# Designing a minibinder against a Peptoniphilus anti-sigma factor

The site on this Peptoniphilus anti-sigma factor posed a problem of mixed chemistry. A stretch rich in aspartate and glutamate lay beside a largely nonpolar helical surface of leucine, isoleucine, cysteine and methionine. Carboxylates are costly to remove from water without a polar partner, whereas nonpolar side chains gain from close burial, and a 93-residue minibinder had to accommodate both.

Target sequence, possibly a single domain of the protein: MDTLKYQIPNDAKYFSTVRLMLSGILNILNRDIEEIEDLKMAVTETLNICHKLGEDDHIDLVFEIEEAKNIKIYVSEINEEKLDASEDLSLAKTIIDCLVDESHFDGNKFILSKKL

Starting binder sequence: NNPPPKTTKQFVEYLLREIDRVLKIVKDKEFRRIFNYIEDLLKEAARTKSPKERKAIEVKALKEAFKLRRPARRALRRLLARMGGPAAARLLQ

This is the structural model for those sequences.
Amino acid sequence: MDTLKYQIPNDAKYFSTVRLMLSGILNILNRDIEEIEDLKMAVTETLNICHKLGEDDHIDLVFEIEEAKNIKIYVSEINEEKLDASEDLSLAKTIIDCLVDESHFDGNKFILSKKL
Amino acid sequence: NNPPPKTTKQFVEYLLREIDRVLKIVKDKEFRRIFNYIEDLLKEAARTKSPKERKAIEVKALKEAFKLRRPARRALRRLLARMGGPAAARLLQ
């Protein structure tokens, strides 16, 4: 189990750094390009949710990697009730759900899971 | 850029435009059949009066579009790899 932690300001100009980090991780794990692009899209939609809800000045990401099993991405802080109440963010959540194997909330942490 | 797609239908249409460009190169009958099925789902949604039922059909179309996008793009990438750089660049124009 490997864990990587990353924090960015809650500002869209830094979202590309998360995508670069994710690409690096998934390349180390030998995932194909389309698999990487799908997960990058799911994470990008998650960051867009963080930005629109504006819970904090920063976005915290934790990547938990169990090689040959799964990657879990914890994104905080996202308020589940505010997300569910937002019609504008319904599309983003739907896109995420199409692109990952499983997602759920643990408090204000949104957790994305993808099998490797 | 142009405002991002705001609705599920608009996002499906966005994905279908991308996929169509791929399928004009990858010319796979099975992929084209699935593409046409997704277009039929959007037509069904357009004639569905219940907003809840309409949204469910659009979400199904979105899921099918993502399911098609990945293998279609993978097939394009394999085709381009066999062609070499200059030939691949001309094909993508």

In the starting model, the binder's third helix supplied most of the interface. Its Val59, Leu62, Lys63 and Phe66, joined by Phe11 from the first helix, covered a patch formed by target Met41, Leu91, Thr94, Ile95, Cys98 and Leu99. Farther along the third helix, binder Arg69, Arg70, Arg73, Arg74 and Arg77 faced target Asp32, Glu34 and Asp38.

All structures and changes in binding described here were predicted by computation, and none was measured. Each mutant of the binder was made from, and compared with, the incumbent, meaning the best design up to that point.

## The arginine row and the adjoining nonpolar patch

Arg73 to Trp was predicted to be harmless, though of no clear benefit. The arginine had rested against target Glu34 and formed a salt bridge with it, while the tryptophan only grazed it. Binder Arg70 gained contact with target Glu35, and binder Arg74 a backbone hydrogen bond to target Glu34, which may have offset the loss. The mutation was not kept.

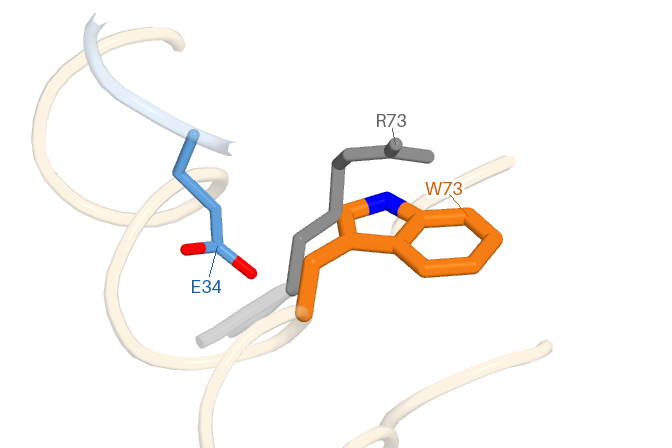
Binder Arg73 to Trp beside target Glu34, with the old side chain in gray, the new one in orange and the target residue in blue. Throughout, dashed lines are the polar contacts of just the one model drawn; only those that persist from model to model count as bonds in the text.

Leu62 to Tyr with Arg70 to Leu was computed to be highly unfavorable. Leu62 had lain against target Cys98, and Arg70 had paired with target Asp38. The mutant could not be placed reliably on the target. Either a bulky ring at a snug position or the loss of a charge partner could have been responsible.

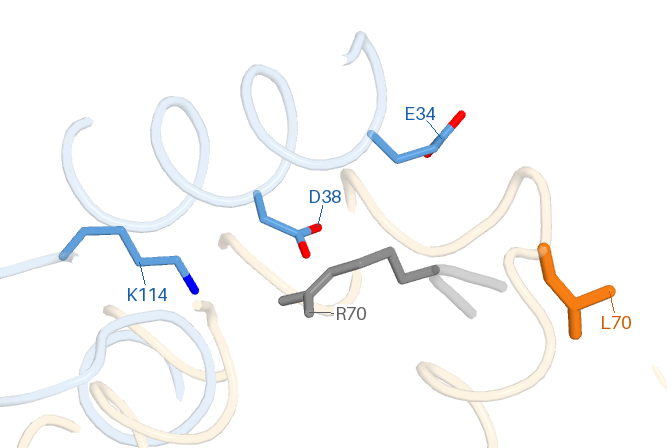
Binder Arg70 to Leu near target Glu34, Asp38 and Lys114, with the mutant overlaid on the earlier design's pose.

The mutant combining Arg70 to Tyr and Arg74 to Asp underperformed in silico. Tyr70 lay against target Glu34 and Asp38, replacing the salt bridge to Asp38 with a hydrogen bond. Asp74 lost the arginine's pairing with target Asp32, and binder Val59 and Arg73 also lost their contacts. Making this face less positive probably suited the acidic stretch poorly, although the mutations were not separated.

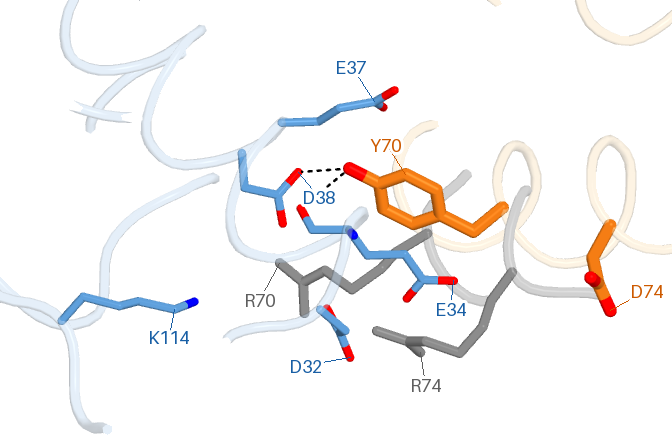
Binder Arg70 to Tyr and Arg74 to Asp, with target Asp32, Glu34, Glu37, Asp38 and Lys114.

With Phe11 to Ile, in the first helix, the binder was predicted to bind much more weakly. The phenyl ring had spanned target Leu91 and Ile95, but isoleucine reached only Leu91, and the binder shifted on the target. The shorter, branched side chain apparently could not fill the same space.

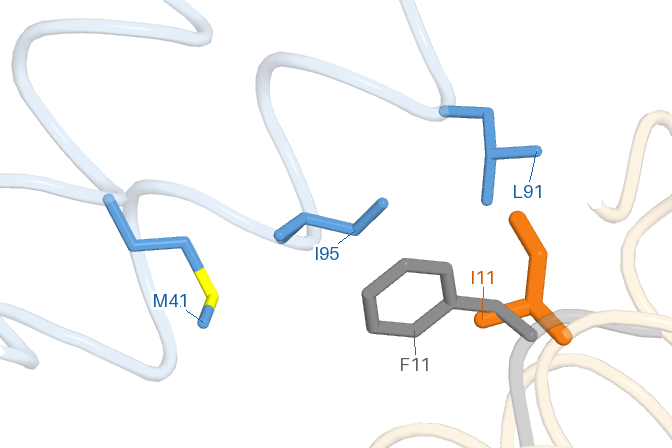
Binder Phe11 to Ile, with target Met41, Leu91 and Ile95.

Arg70 to Lys was predicted to be very harmful. Lysine kept the salt bridge to target Asp38, stayed near the like charge of target Lys114 and added contact with target Glu34. Elsewhere, binder Lys63 left target Cys98, and binder Arg73 no longer lay against target Glu34. Positive charge alone thus seemed insufficient here, perhaps because the shape of the side chain helped to seat the helix.

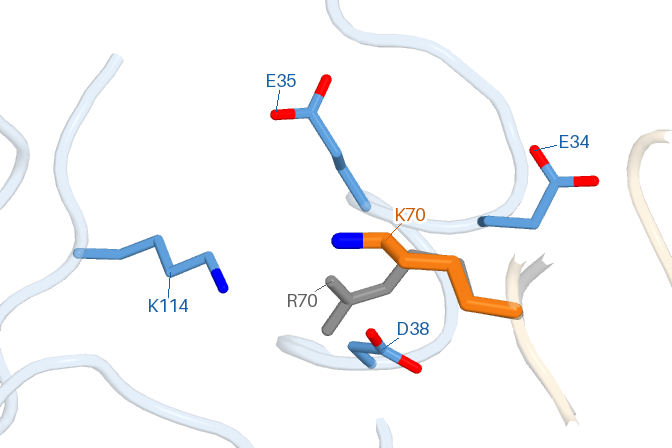
Binder Arg70 to Lys, with target Glu34, Glu35, Asp38 and Lys114.

Arg69 to Leu together with Arg73 to Tyr underperformed severely in silico. The arginines had formed salt bridges with target Asp38 and Glu34, respectively, and no dependable bound arrangement emerged without them. Since position 73 had tolerated another aromatic residue, Arg69 was the likelier source of the penalty, but it was never mutated alone.

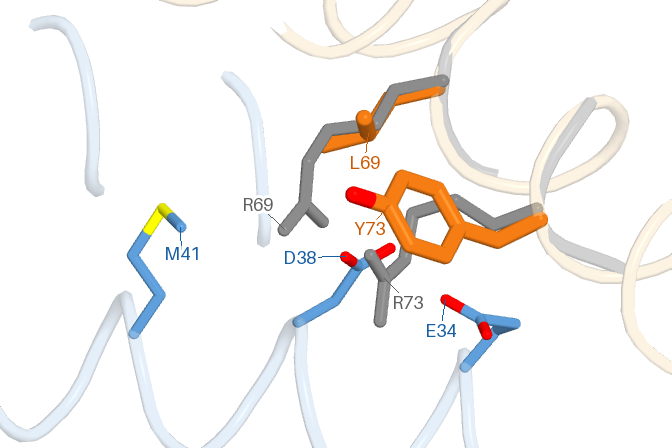
Binder Arg69 to Leu and Arg73 to Tyr near target Glu34, Asp38 and Met41, with the mutant overlaid on the earlier design's pose.

## Along the third helix

The Leu79 to Glu mutant was predicted to bind more tightly and became the incumbent. Neither side chain made lasting contact with the target, although a hydrogen bond appeared between binder Lys55 and target Ser90, far along the helix. The effect was presumably indirect, and the contacts did not show how it arose.

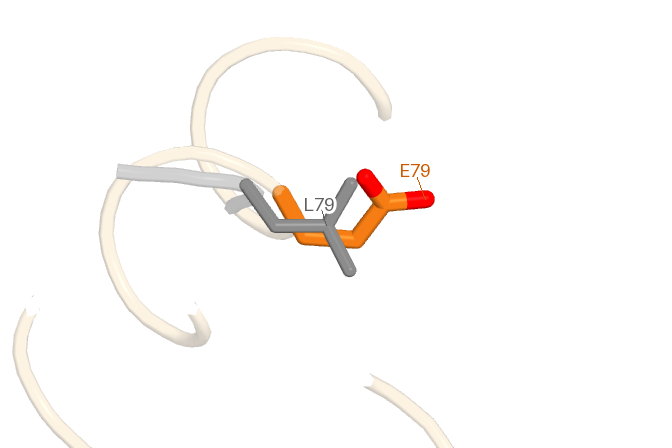
Binder Leu79 to Glu, with no target residue near enough to be drawn.

Leu62 to Ala was computed to be strongly unfavorable. Leucine had pressed against target Cys98, whereas alanine merely brushed target Thr94 and Cys98. Binder Val59, Lys63 and Phe66 also lost contact with target Thr94, Cys98 and Met41, respectively. The leucine's bulk therefore appeared to support packing across the whole patch.

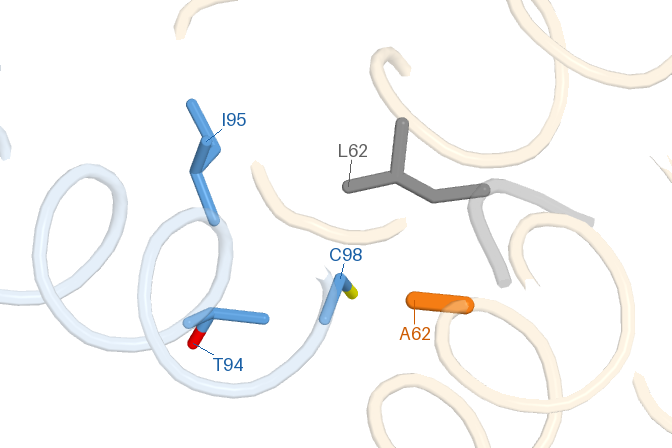
Binder Leu62 to Ala, with target Thr94, Ile95 and Cys98.

After Phe66 to Leu, the design was predicted to bind far more weakly. Leucine retained target Cys98 and Leu99 but fell short of target Met41 and Ile95, and a new contact between binder Leu62 and target Thr94 did not compensate. The breadth of the ring, beyond its hydrophobicity, was probably needed to span this surface.

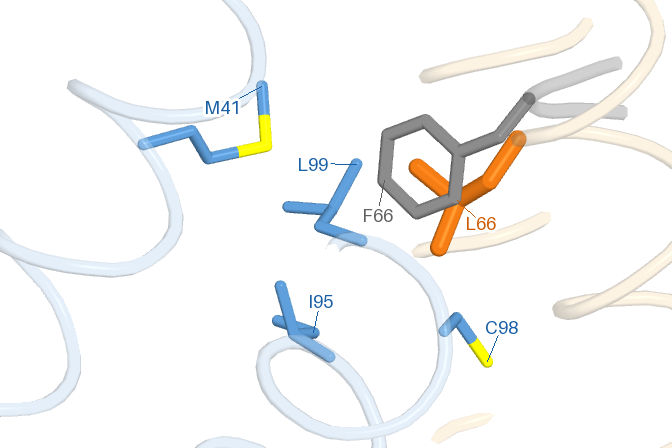
Binder Phe66 to Leu, with target Met41, Ile95, Cys98 and Leu99.

Asn1 to Ser with Lys63 to Arg outperformed the incumbent in silico, and both were carried forward alongside Glu79. Residue 1, at the binder's amino terminus, had no stable target contact before or after. Arg63 lay on target Cys98 as the lysine had, while binder Leu62 now also reached target Ile95. Position 63 was the more plausible contributor given its location, but neither mutation was tested alone.

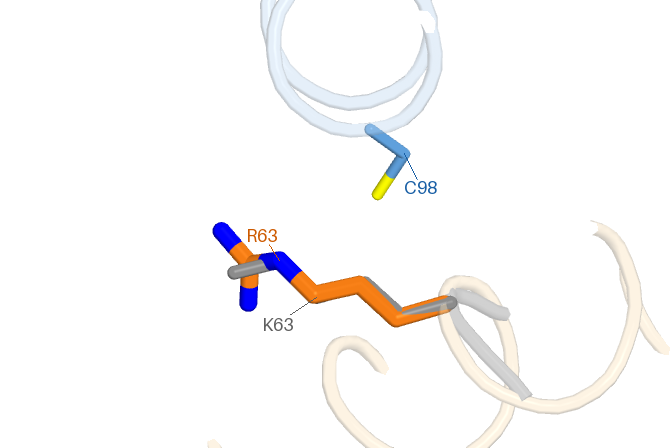
Binder Lys63 to Arg, with target Cys98.

The pairing of Leu62 to Thr and Arg77 to Trp was predicted to be severely harmful. Leu62 had covered target Ile95 and Cys98, and Arg77 had lain along target Ile33 while pairing with target Glu34. The mutant's position on the target was left uncertain. A small residue at position 62 had already proved costly, so threonine may have sufficed to cause this, though the tryptophan could also have contributed.

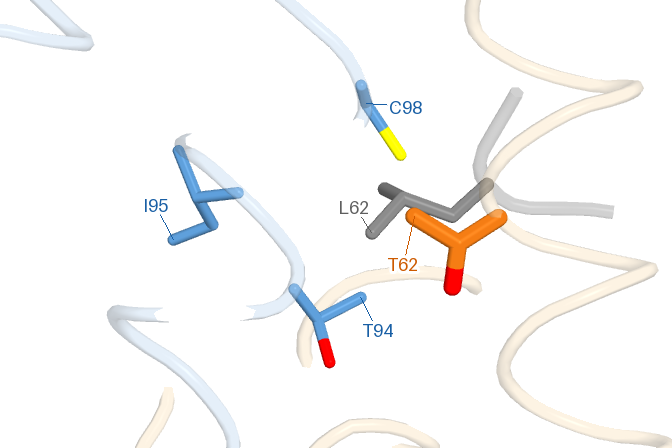
Binder Leu62 to Thr, with target Thr94, Ile95 and Cys98.

## The edges of the interface and the surrounding scaffold

Thr8 to Val, in the first helix, underperformed in silico. Threonine had only skimmed target Leu91 and Thr94. Valine, with a methyl in place of the hydroxyl, settled against Thr94, but binder Phe11 lost contact with target Leu91. The added contact may have come at the expense of a more useful one.

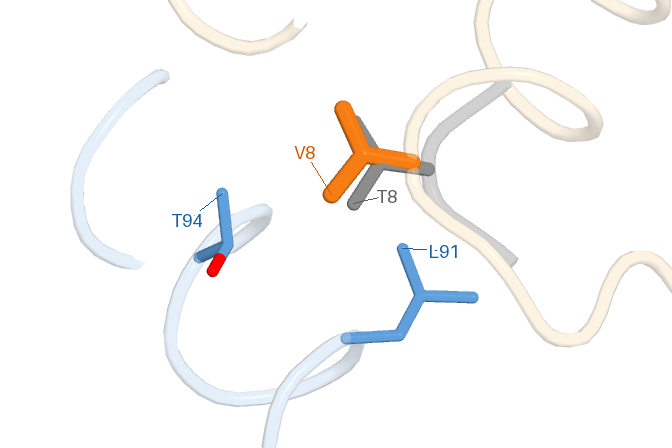
Binder Thr8 to Val, with target Leu91 and Thr94.

A mutant carrying Lys6 to Thr and Arg74 to Ala was predicted to bind more weakly. Position 6, in the binder's opening loop, stayed in marginal contact with target Leu91. Ala74 lost the salt bridge to target Asp32 and most of the contact with target Glu34. Binder Arg70 switched from target Asp38 to target Asp32 and Glu35, and binder Leu62 left target Ile95. Arg70 seemed to fill the vacancy at the cost of its former pairing, although an effect of Thr6 could not be excluded.

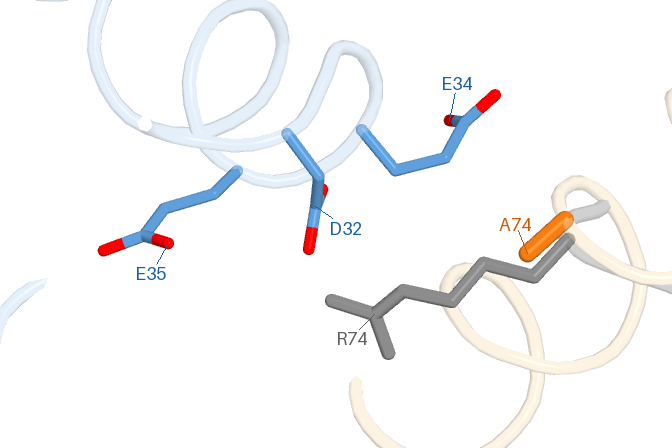
Binder Arg74 to Ala, with target Asp32, Glu34 and Glu35.

Leu91 to Ala, in the binder's fourth helix, was computed to be about neutral and was not retained. This residue, distinct from the target's Leu91, had no persistent contact with the target in either form, consistent with a position that contributed little to the interface.

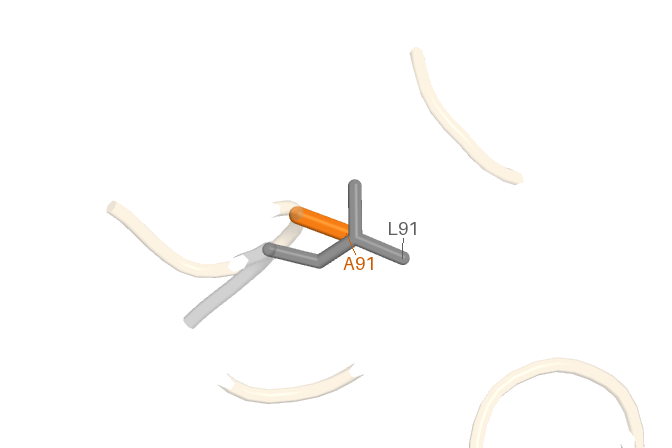
Binder Leu91 to Ala, with no target residue close enough to appear.

Tyr14 to Met, in the first helix, was predicted to be harmful. Neither residue engaged the target steadily, so the contacts did not explain the result. The tyrosine may have supported the binder's own fold near Phe11.

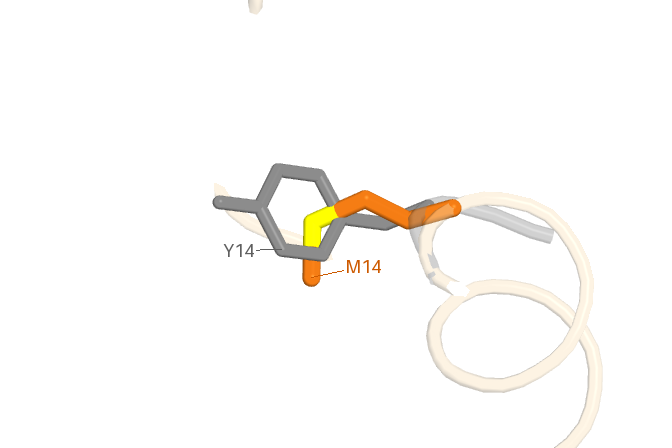
Binder Tyr14 to Met, with no target residue within drawing range.

Thr7 to Glu, in the opening loop, was computed to be unfavorable. Both side chains made only glancing contact with target Leu91, but binder Leu62 lost target Ile95 and binder Arg70 no longer lay closely against target Asp38. A carboxylate may have been unwelcome beside the nonpolar patch, or threonine may have capped the first helix better.

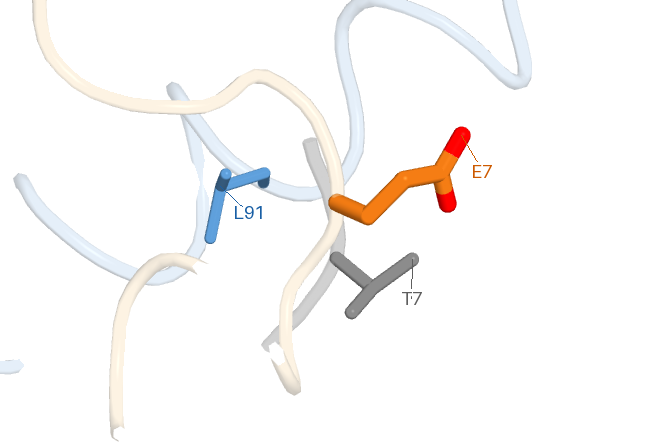
Binder Thr7 to Glu, with target Leu91.

Thr8 to Val combined with Pro86 to Glu underperformed the incumbent in silico. This time Val8 turned the threonine's light touch on target Leu91 into close packing, while binder Leu62 lost target Ile95. Position 86, in the fourth helix, formed no steady target contact as either residue. Valine alone had already been unfavorable, so the result said little about Glu86 except that it gave no rescue.

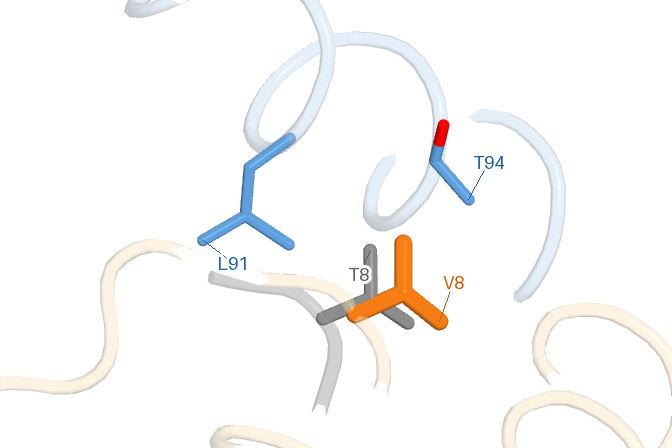
Binder Thr8 to Val from the double mutant, with target Leu91 and Thr94.

## The approach to target Glu34

With Phe11 to Glu and Arg77 to Lys, the binder was predicted to bind much more weakly. Phe11 had covered target Leu91 and Ile95, and Arg77 had engaged target Ile33 and Glu34, but the mutant yielded no trustworthy model of the complex. Placing a charge on the nonpolar patch was a likely cause, given that even isoleucine had been a poor substitute at position 11. The effect of Lys77 remained unresolved.

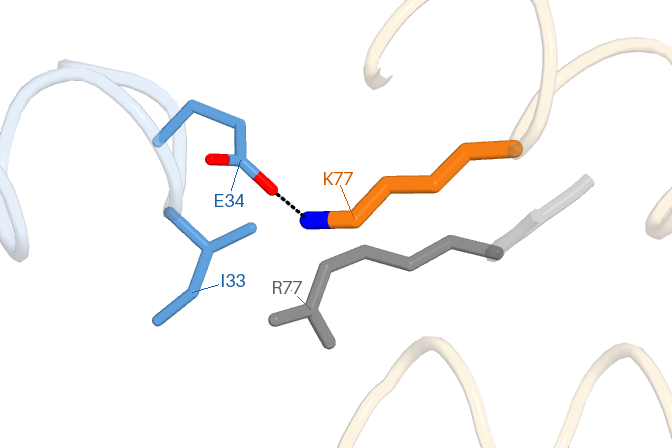
Binder Arg77 to Lys, with target Ile33 and Glu34.

Arg73 to Gly was predicted to be harmful. Glycine gave up the salt bridge to target Glu34 and nearly all contact with it. Binder Arg74 gained a backbone hydrogen bond to that glutamate, but binder Arg70 approached the like charge of target Lys114. Farther away, binder Phe11 lost target Leu91, and binder Leu62 and Phe66 lost target Ile95. Because tryptophan had shed the same salt bridge without penalty, the cost more probably came from lost bulk or from glycine's tendency to destabilize helices.

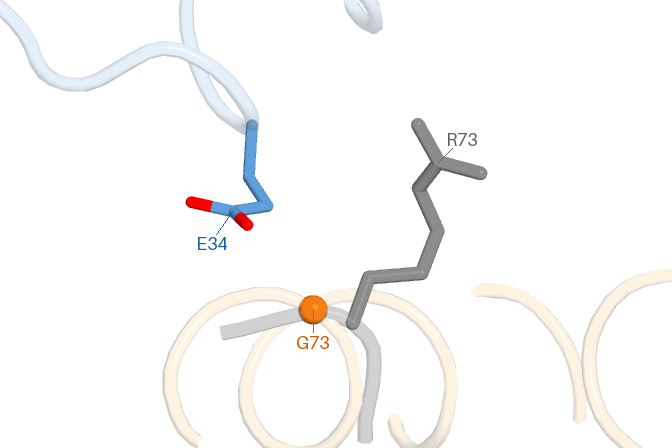
Binder Arg73 to Gly, with target Glu34.

## The interface as a whole

The best design carried Asn1 to Ser, Lys63 to Arg and Leu79 to Glu. It greatly outperformed the starting design in silico, and its interface was modelled with confidence.

Final binder sequence: SNPPPKTTKQFVEYLLREIDRVLKIVKDKEFRRIFNYIEDLLKEAARTKSPKERKAIEVKALREAFKLRRPARRALRRELARMGGPAAARLLQ

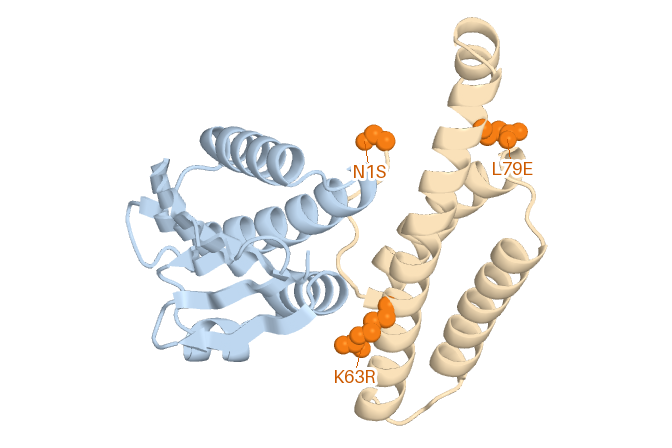
The final complex, with the target in pale blue, the binder in pale orange and the side chains that differ from the start as orange spheres.

Over the target's nonpolar patch, the predictions favored phenylalanine at binder positions 11 and 66 and leucine at 62, flanked in the best design by Val59 and Arg63. Smaller side chains at 11, 62 or 66 were strongly disfavored even when nonpolar.

Opposite target Asp32, Glu34 and Asp38, they favored keeping the binder's row of arginines. The evidence was clearest at position 70, where lysine was no substitute, whereas support for Arg69, Arg74 and Arg77 came only from double mutants. Position 73 accepted tryptophan but not glycine.

At the binder's periphery, the predictions favored retaining Thr7, Thr8 and Tyr14 and placing glutamate at position 79, off the contact surface. They argued against acidic residues facing either part of the site, and against assuming that a residue with little target contact was free to change.